The target is the DRBM domain of bovine interferon-inducible double-stranded RNA-dependent protein kinase activator A.

Target sequence: NPIGSLQELAIHHGWRLPEYTLSQEGGPAHKREYTTICRLESFMETGKGASKKQAKRNAAEKFLAKFSN

Starting antibody Fv, numbered sequentially along each chain: VH: QVQLQESGPGLVKPSQTLSLTCSFSGFSLTTIKYAVGWIRQPSGKGLEWLAYITSFDAKVYNPSLKSRLTISKDTSKNQVSLKITSVTAADTAVYFCARLTGRGFDYWGQGTLVTVSS VL: DIQMTQSTSSLSASVGDRVTITCRASQRIDEYLAWYQQKPGKAVKLLIYYGDDLQSGVPSRFSGSGSGTDYTLTISSLQQEDFATYFCQQMYDRPFTFGQGTKLEIK

Computed backbone of the complex, before any changes:
């Protein structure tokens, strides 16, 4: 659960929790694509997915990869 | 079987320092997943968050009380401590420790009453 | 500080009733909201996190909803063990703040 894992990371560092904003939505009905921006402190990542939830998960996962220790 | 338990002095005189200890089991402050925090509840009133501490020794305090609070940990003993200096009657409350995750405070102790009285 | 307001401090209900408890934040908190149950002499229990996600081990009759500034906790069929005080809490920004509580009493 990358969304939950990113929240845990934020708490661990004493940061505010991540903010997610839907930045783009488009494509034909059978190929919908959503883009979500995840902001945490001064860092930002984007994620794309076929649903809003998947775009959010992908943004969080990409963010976690930056801080993977 | 996550458990947390508070211990404290019961009665403290005004102007003294209140010291509280949270002992916990079923998890440890060795991972990035968990932090331990303190919340208090004066009689008949709402809950007030005080502080939390992480495995990286990040310490986050309620700004309104920051000058009087000190949180610390002993990872090997699974303990977190909180000190509140210069106590007054306004510090009389039940004090809880709780495990903090990205979901919020998912496990709490039963609380310990501290009364500030002369 | 973000103020959390539970407009109802006390609510009477009977076993089997559908009960709704509300919570309003003084600014948007982006679903960073938890609901807790408090009974005298017992540890406080997390019920709902992230606005509408049910904590493991919590009965499915509990649900959360809301967005922005307005949130609700619903108990679909009240049980004897549900009489307690319920608090909302935001973790969008520090200090973390709680609503003042809603006490649910037997009618």
């Amino acid at each position: 659960n990358p969304i939950g894992s990113l929240q845990e990371l934020a708490i661990h560092h004493g940061w505010r929790l991540p903010e997610y904003t839907l930045s783009q939505e488009g494509g034909p009905a059978h190929k919908r694509e959503y883009t979500t921006i995840c902001r945490l402190e001064s860092f930002m990542e984007t994620g794309k997915g076929a649903s809003k939830k998947q775009a959010k998960r992908n943004a969080a996962e990409k963010f976690l990869a930056k801080f993977s220790n | 079987q996550v458990q947390l338990q508070e211990s404290g002095p019961g009665l403290v005189k005004p102007s003294q320092t209140l010291s509280l200890t949270c002992s916990f089991s079923g998890f440890s402050l060795t991972t990035i997943k968990y932090a331990v925090g303190w919340i208090r509840q004066p009689s008949g009133k709402g809950l007030e968050w005080l502080a939390y501490i992480t495995s990286f020794d990040a310490k986050v305090y309620n700004p309104s009380l920051k000058s009087r609070l000190t949180i610390s940990k002993d990872t090997s003993k699974n303990q977190v401590s909180l000190k509140i200096t210069s106590v007054t009657a306004a510090d009389t409350a039940v004090y809880f420790c709780a495990r903090l995750t990205g979901r919020g405070f998912d496990y709490w102790g039963q609380g310990t009453l501290v009364t500030v009285s002369s | 500080d973000i103020q959390m307001t539970q407009s109802t401090s006390s609510l009477s209900a009977s076993v089997g009733d559908r009960v709704t408890i509300t919570c309003r934040a003084s600014q948007r908190i982006d679903e960073y909201l938890a609901w807790y149950q408090q009974k005298p002499g017992k540890a406080v229990k997390l019920l709902i996190y992230y606005g509408d996600d049910l904590q493991s081990g919590v009965p499915s009759r509990f649900s959360g909803s809301g967005s922005g500034t307005d949130y609700t906790l619903t108990i679909s069929s009240l049980q004897q063990e549900d009489f307690a005080t319920y608090f909302c809490q935001q973790m969008y920004d520090r200090p973390f703040t709680f609503g003042q509580g809603t006490k649910l009493e037997i009618k």

All structures here are predicted, and every binding outcome is computed from them rather than measured.

The first variant puts valine in place of heavy Thr31, a CDR-H1 residue that only grazes target His12. With this mutation, predicted affinity falls, and the starting design remains the running best. The variant cannot be placed on the target with confidence, so its contacts offer no explanation. Valine is about the size of threonine, which hints that the hydroxyl matters to the loop.

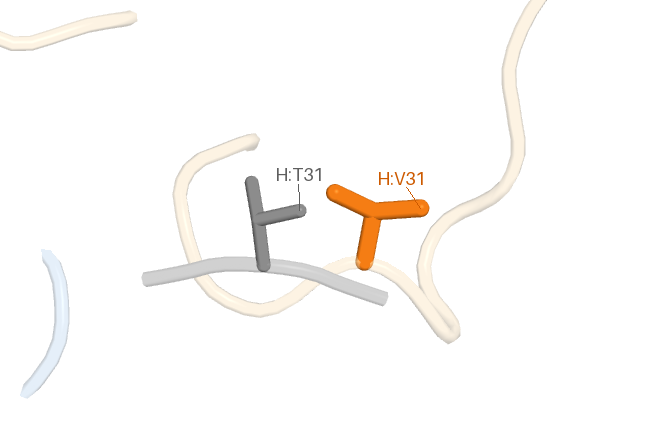
Valine in place of heavy Thr31, with the old side chain gray and the new one orange; target residues, blue in these close-ups, are too distant to appear here. Each close-up shows one of several predicted models, with close polar atoms joined by dashes; some don't hold up in repeat predictions, and the text doesn't count them.

Next comes glutamine in place of heavy Thr54 in CDR-H2, where the threonine rests against target His12 and hydrogen-bonds to its backbone. I'd call this a loser for predicted binding, and it is dropped. No reliable bound arrangement emerges. Glutamine may be too long to make the close backbone hydrogen bond that a short hydroxyl side chain can.

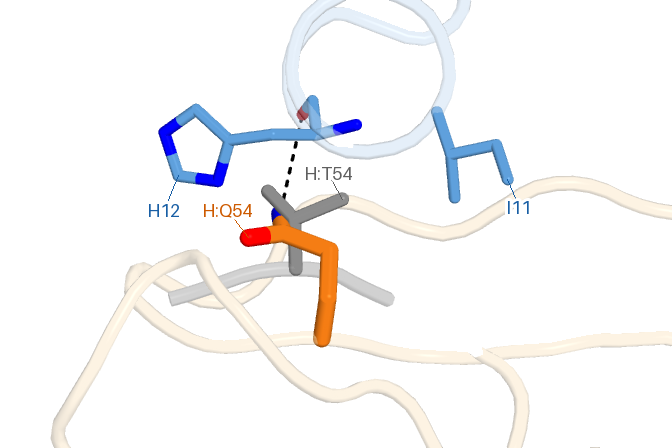
Glutamine in place of heavy Thr54, beside target Ile11 and His12.

In the same loop, glutamine goes in place of heavy Phe56, whose ring lies against target His12. This variant is predicted to bind about as well as the running best, so phenylalanine stays. Glutamine also leans on His12, suggesting that this contact does not require an aromatic ring.

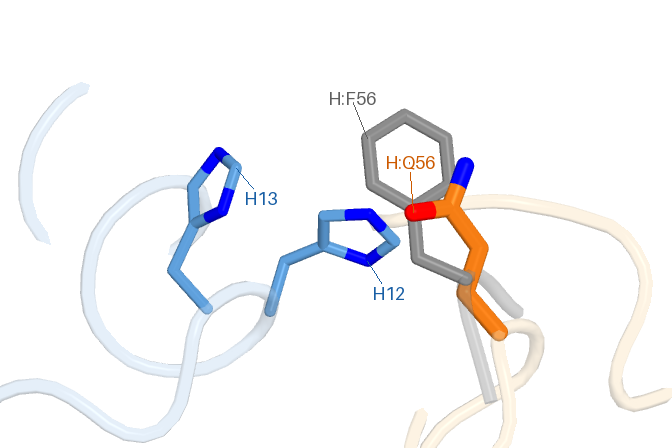
Glutamine in place of heavy Phe56, with target His12 and His13.

Leucine in place of light Phe96 changes a CDR-L3 residue with no consistent target contact. With leucine there, computed affinity drops, and the mutation is discarded. The modelled complex is too uncertain to show why, though the ring may support the neighbouring loops where the heavy and light chains meet.

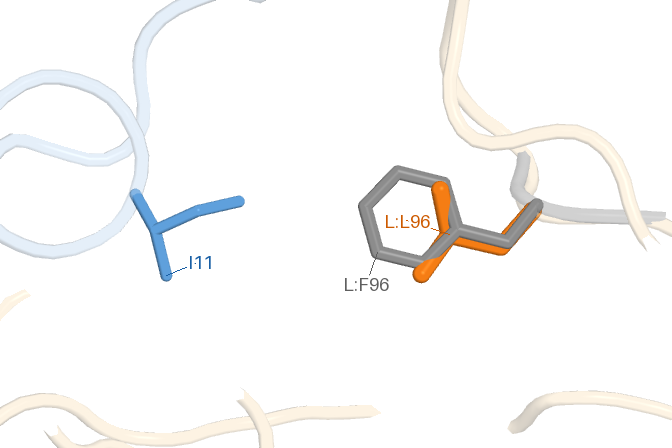
Leucine in place of light Phe96, overlaid on the earlier design's pose near target Ile11.

Also in CDR-L3, phenylalanine goes in place of light Arg94, which hydrogen-bonds to the backbone of target Gly14. I'd call this a winner for predicted binding, and it becomes the running best. The hydrogen bond is gone, but the ring lies along target Gly14, Trp15 and Arg16. A flat, nonpolar face probably covers this loop better, and removing a positive charge near target Arg16 may also help.

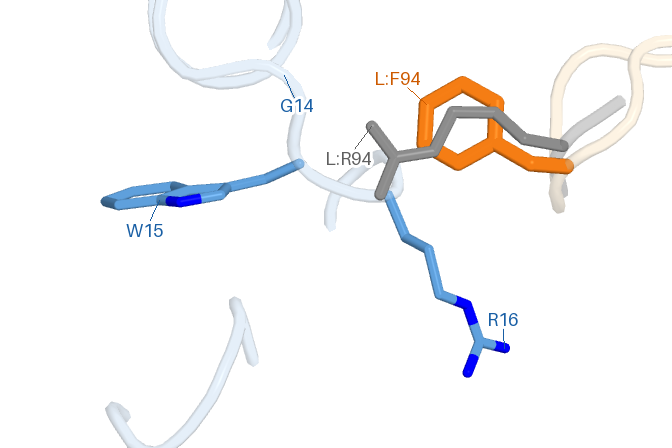
Phenylalanine in place of light Arg94, with target Gly14, Trp15 and Arg16.

On that background comes isoleucine in place of heavy Phe56, the CDR-H2 ring against target His12. This variant is expected to leave the binder better able to bind, and it is carried forward. Isoleucine touches both His12 and His13 of the target, while heavy Ile32 gains contact with target Leu9 and heavy Ala58 with target His13. Farther away, light Asp30 no longer sits near the like charge of target Glu19, and light Tyr50 loses its hydrogen bond to target Lys56. Since glutamine made little difference here, simply removing the ring seems insufficient. A compact, branched hydrophobe may let the target helix settle more snugly.

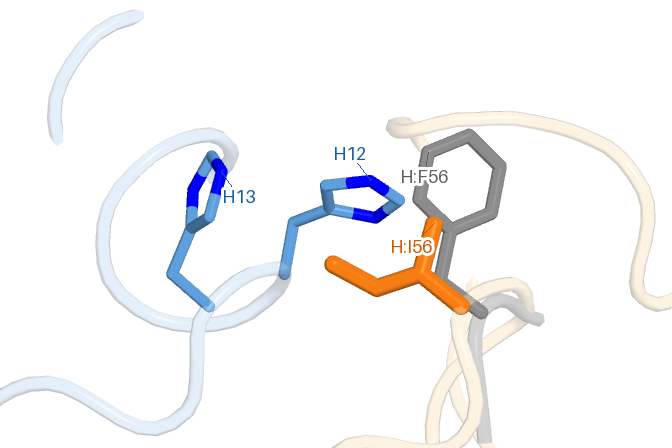
Isoleucine in place of heavy Phe56, next to target His12 and His13.

In CDR-H3, tyrosine goes in place of heavy Gly102, whose backbone hydrogen-bonds to target Gln7. With tyrosine introduced, modelled affinity rises, giving a new running best. Instead of that hydrogen bond, the residue now presses against target Gly4, Gln7 and Glu8. Heavy Ile32 also reaches target Glu8, while light Tyr50 loses touch with target Gln7. The likely benefit is filled space: target Gly4 has no side chain, leaving room on the helix for a broad ring.

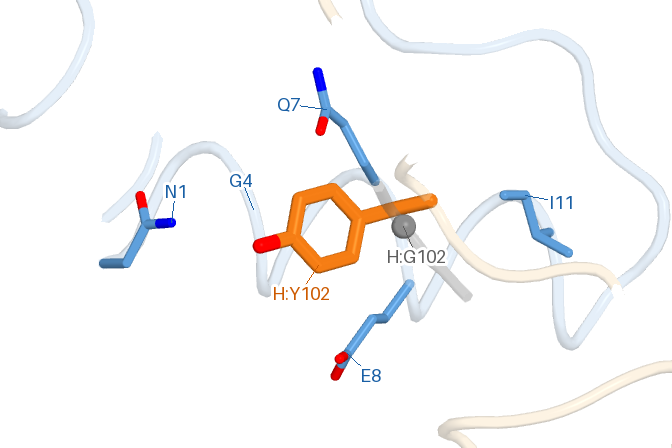
Tyrosine in place of heavy Gly102, among target Asn1, Gly4, Gln7, Glu8 and Ile11.

Serine in place of heavy Ile32 shortens a CDR-H1 side chain that now touches target Glu8, Leu9 and His12. I'd call it neutral for predicted binding, and isoleucine is retained. Serine hydrogen-bonds to Glu8 and still meets His12 but loses Leu9, while heavy Lys33 picks up contact with target Glu8. The polar gain plausibly offsets the lost hydrophobic packing.

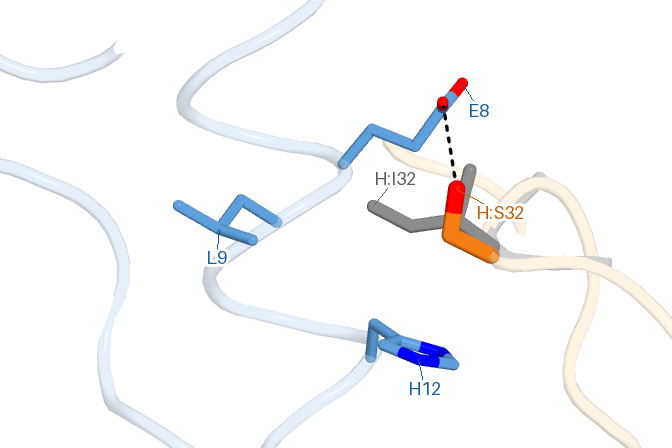
Serine in place of heavy Ile32, with target Glu8, Leu9 and His12.

The next variant has lysine in place of light Tyr92, a CDR-L3 residue that rests on target Glu19 and hydrogen-bonds to it. The binder is predicted to be about as able to bind as before, so the running best stands. Lysine only brushes target Arg16, Leu17 and Glu19, with no steady salt bridge. The tyrosine's contact therefore seems to contribute little.

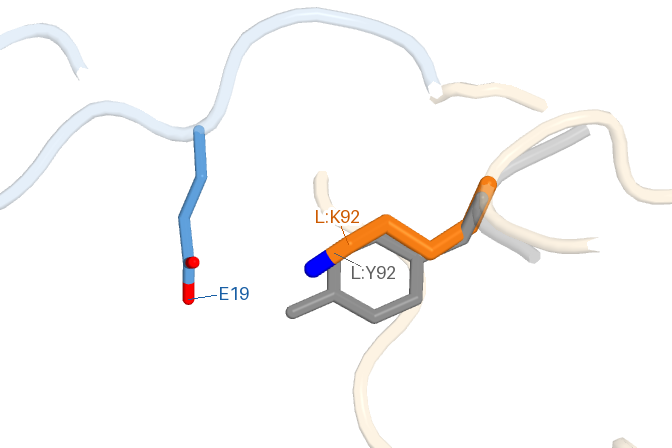
Lysine in place of light Tyr92, near target Glu19.

Serine in place of heavy Thr54 removes a methyl group from the CDR-H2 residue that touches target His12 and bonds to its backbone. With this mutation, computed affinity holds steady, and threonine stays. Serine preserves both interactions, although heavy Tyr52 slips away from target Gly14. Taken with the glutamine variant, this suggests that a short side chain bearing a hydroxyl is what counts.

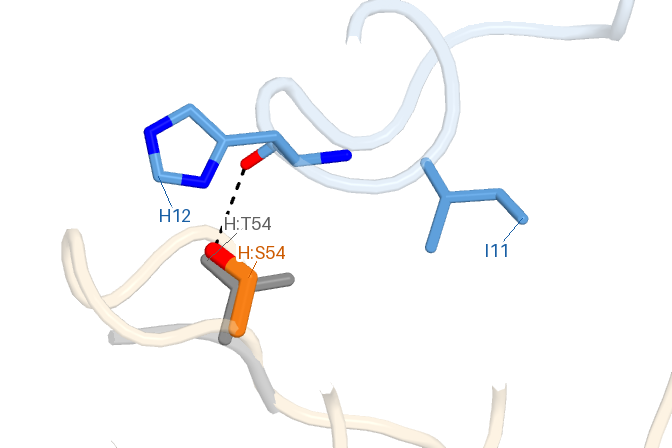
Serine in place of heavy Thr54, beside target Ile11 and His12.

Further along CDR-H2, valine goes in place of heavy Ala58, which contacts target His13. I'd rate this a draw for modelled binding, and it is not kept. Valine still meets His13, but heavy Ile56 loses its own contact there, and heavy Tyr52 parts from target Gly14. The added bulk appears to redistribute the packing without improving it.

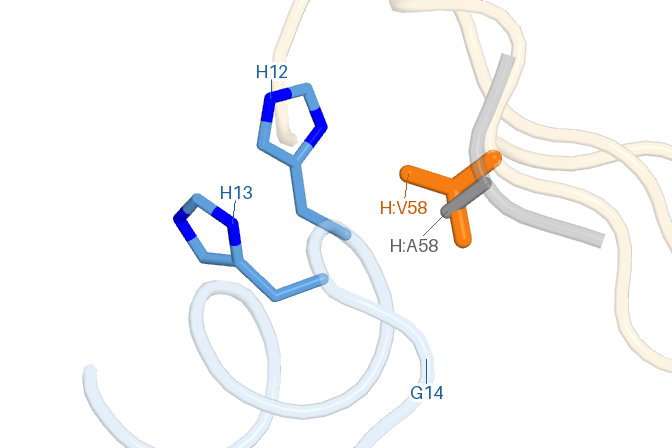
Valine in place of heavy Ala58, with target His12, His13 and Gly14.

Over in CDR-L1, valine goes in place of light Tyr32, which lies against target Gln7, Leu17 and Pro18 and hydrogen-bonds to the Pro18 backbone. This variant is predicted to leave the binder far less able to bind, and it is rejected. Valine only skims Gln7 and Leu17 and misses Pro18. Light Tyr50 now touches and hydrogen-bonds to target Gln7, without making up the loss. Valine presumably lacks the reach to bridge the target's helix and loop.

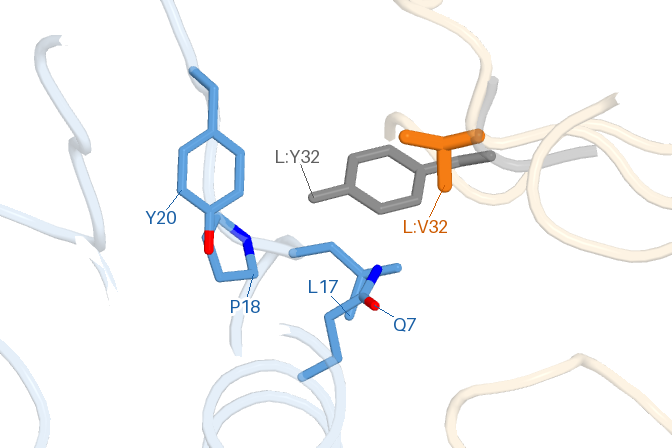
Valine in place of light Tyr32, with target Gln7, Leu17, Pro18 and Tyr20.

Glutamate in place of heavy Arg103 reverses the charge of a CDR-H3 residue that makes no lasting contact with the target. With glutamate introduced, predicted affinity is about the same, and arginine remains. Glutamate does not engage the target either, which probably explains why either charge is tolerated.

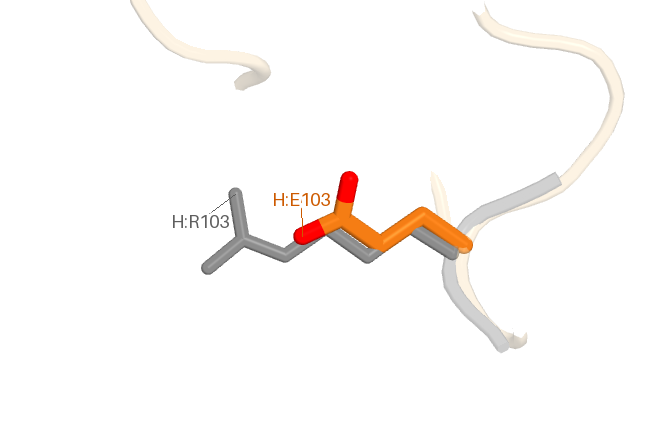
Glutamate in place of heavy Arg103, with no target residue near enough to draw.

Threonine in place of light Tyr32 again replaces the ring that spans target Gln7, Leu17 and Pro18 and bonds to the Pro18 backbone. I'd call it a loser by a wide margin for predicted binding, so tyrosine stays. Threonine makes only glancing contact with target Leu17, and light Tyr50 again packs against and hydrogen-bonds to target Gln7. A hydroxyl alone seems inadequate without a ring to fill the space and carry it to the target backbone.

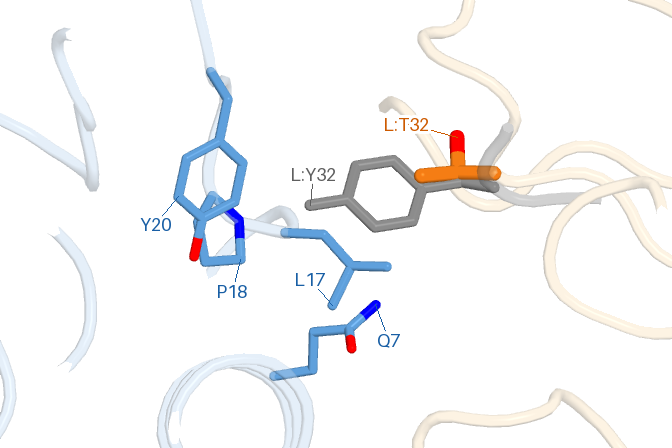
Threonine in place of light Tyr32, with target Gln7, Leu17, Pro18 and Tyr20.

Serine in place of heavy Thr101 trims a CDR-H3 residue that just brushes target Ile11. This variant is expected to bind about as well as the running best and is not adopted. Serine makes the same faint contact, so the methyl group likely adds little.

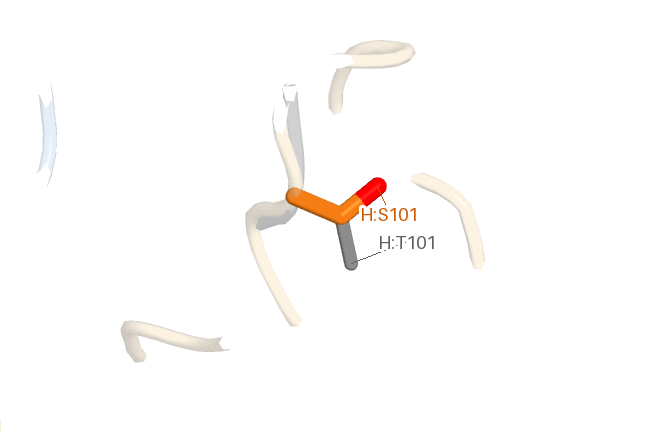
Serine in place of heavy Thr101, with no target residue close enough to show.

Histidine in place of light Tyr92 offers a smaller ring where the tyrosine packs against and hydrogen-bonds to target Glu19. With histidine there, modelled affinity holds level, and the running best is unchanged. The hydrogen bond survives while the packing is lost. As with lysine, the position appears forgiving.

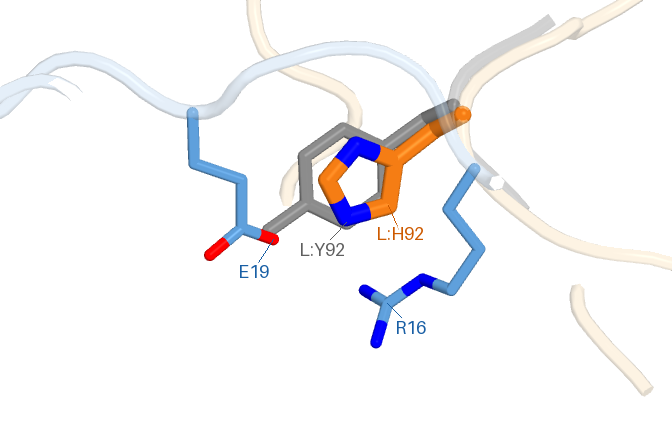
Histidine in place of light Tyr92, near target Arg16 and Glu19.

The best design overall carries phenylalanine in place of light Arg94, isoleucine in place of heavy Phe56 and tyrosine in place of heavy Gly102. It is predicted to bind far better than the start, and its interface is modelled with confidence.

Its sequence: VH: QVQLQESGPGLVKPSQTLSLTCSFSGFSLTTIKYAVGWIRQPSGKGLEWLAYITSIDAKVYNPSLKSRLTISKDTSKNQVSLKITSVTAADTAVYFCARLTYRGFDYWGQGTLVTVSS VL: DIQMTQSTSSLSASVGDRVTITCRASQRIDEYLAWYQQKPGKAVKLLIYYGDDLQSGVPSRFSGSGSGTDYTLTISSLQQEDFATYFCQQMYDFPFTFGQGTKLEIK

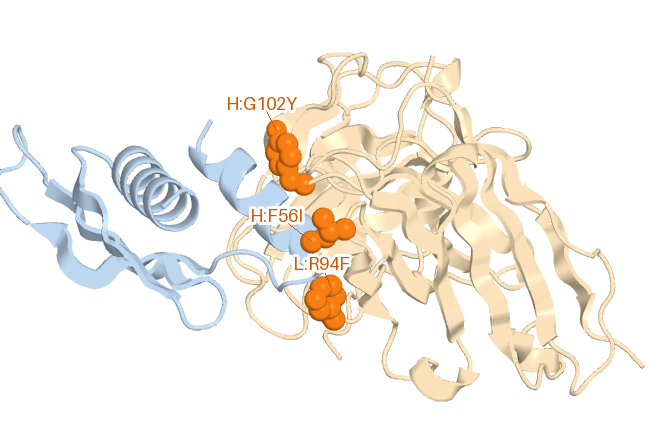
The whole final complex, with the target pale blue, the binder pale orange and the side chains that differ from the start as orange spheres.

For this target, the predictions favor well-fitted packing along its helix and the following loop, supported by hydrogen bonds to its backbone. They call for tyrosine at light 32 to reach target Pro18, an aromatic face at light 94 over target Gly14 through Arg16, and a large ring at heavy 102 beside target Gly4, Gln7 and Glu8. Around target His12 and His13, they prefer a branched hydrophobe at heavy 56 and threonine or serine at heavy 54.

The modelled interface also has heavy Tyr52 and Leu100 on target Ile11, light Met91 on target Leu17, and a salt bridge from light Asp93 to target Arg16, though no variant tests these. Heavy 32, 58, 101 and 103 and light 92 tolerate the mutations tried.

Above all, the predictions argue against a small side chain at light 32. They also disfavor glutamine at heavy 54, valine at heavy 31 and leucine at light 96. Those last two show that a residue with little or no target contact is not necessarily free to change.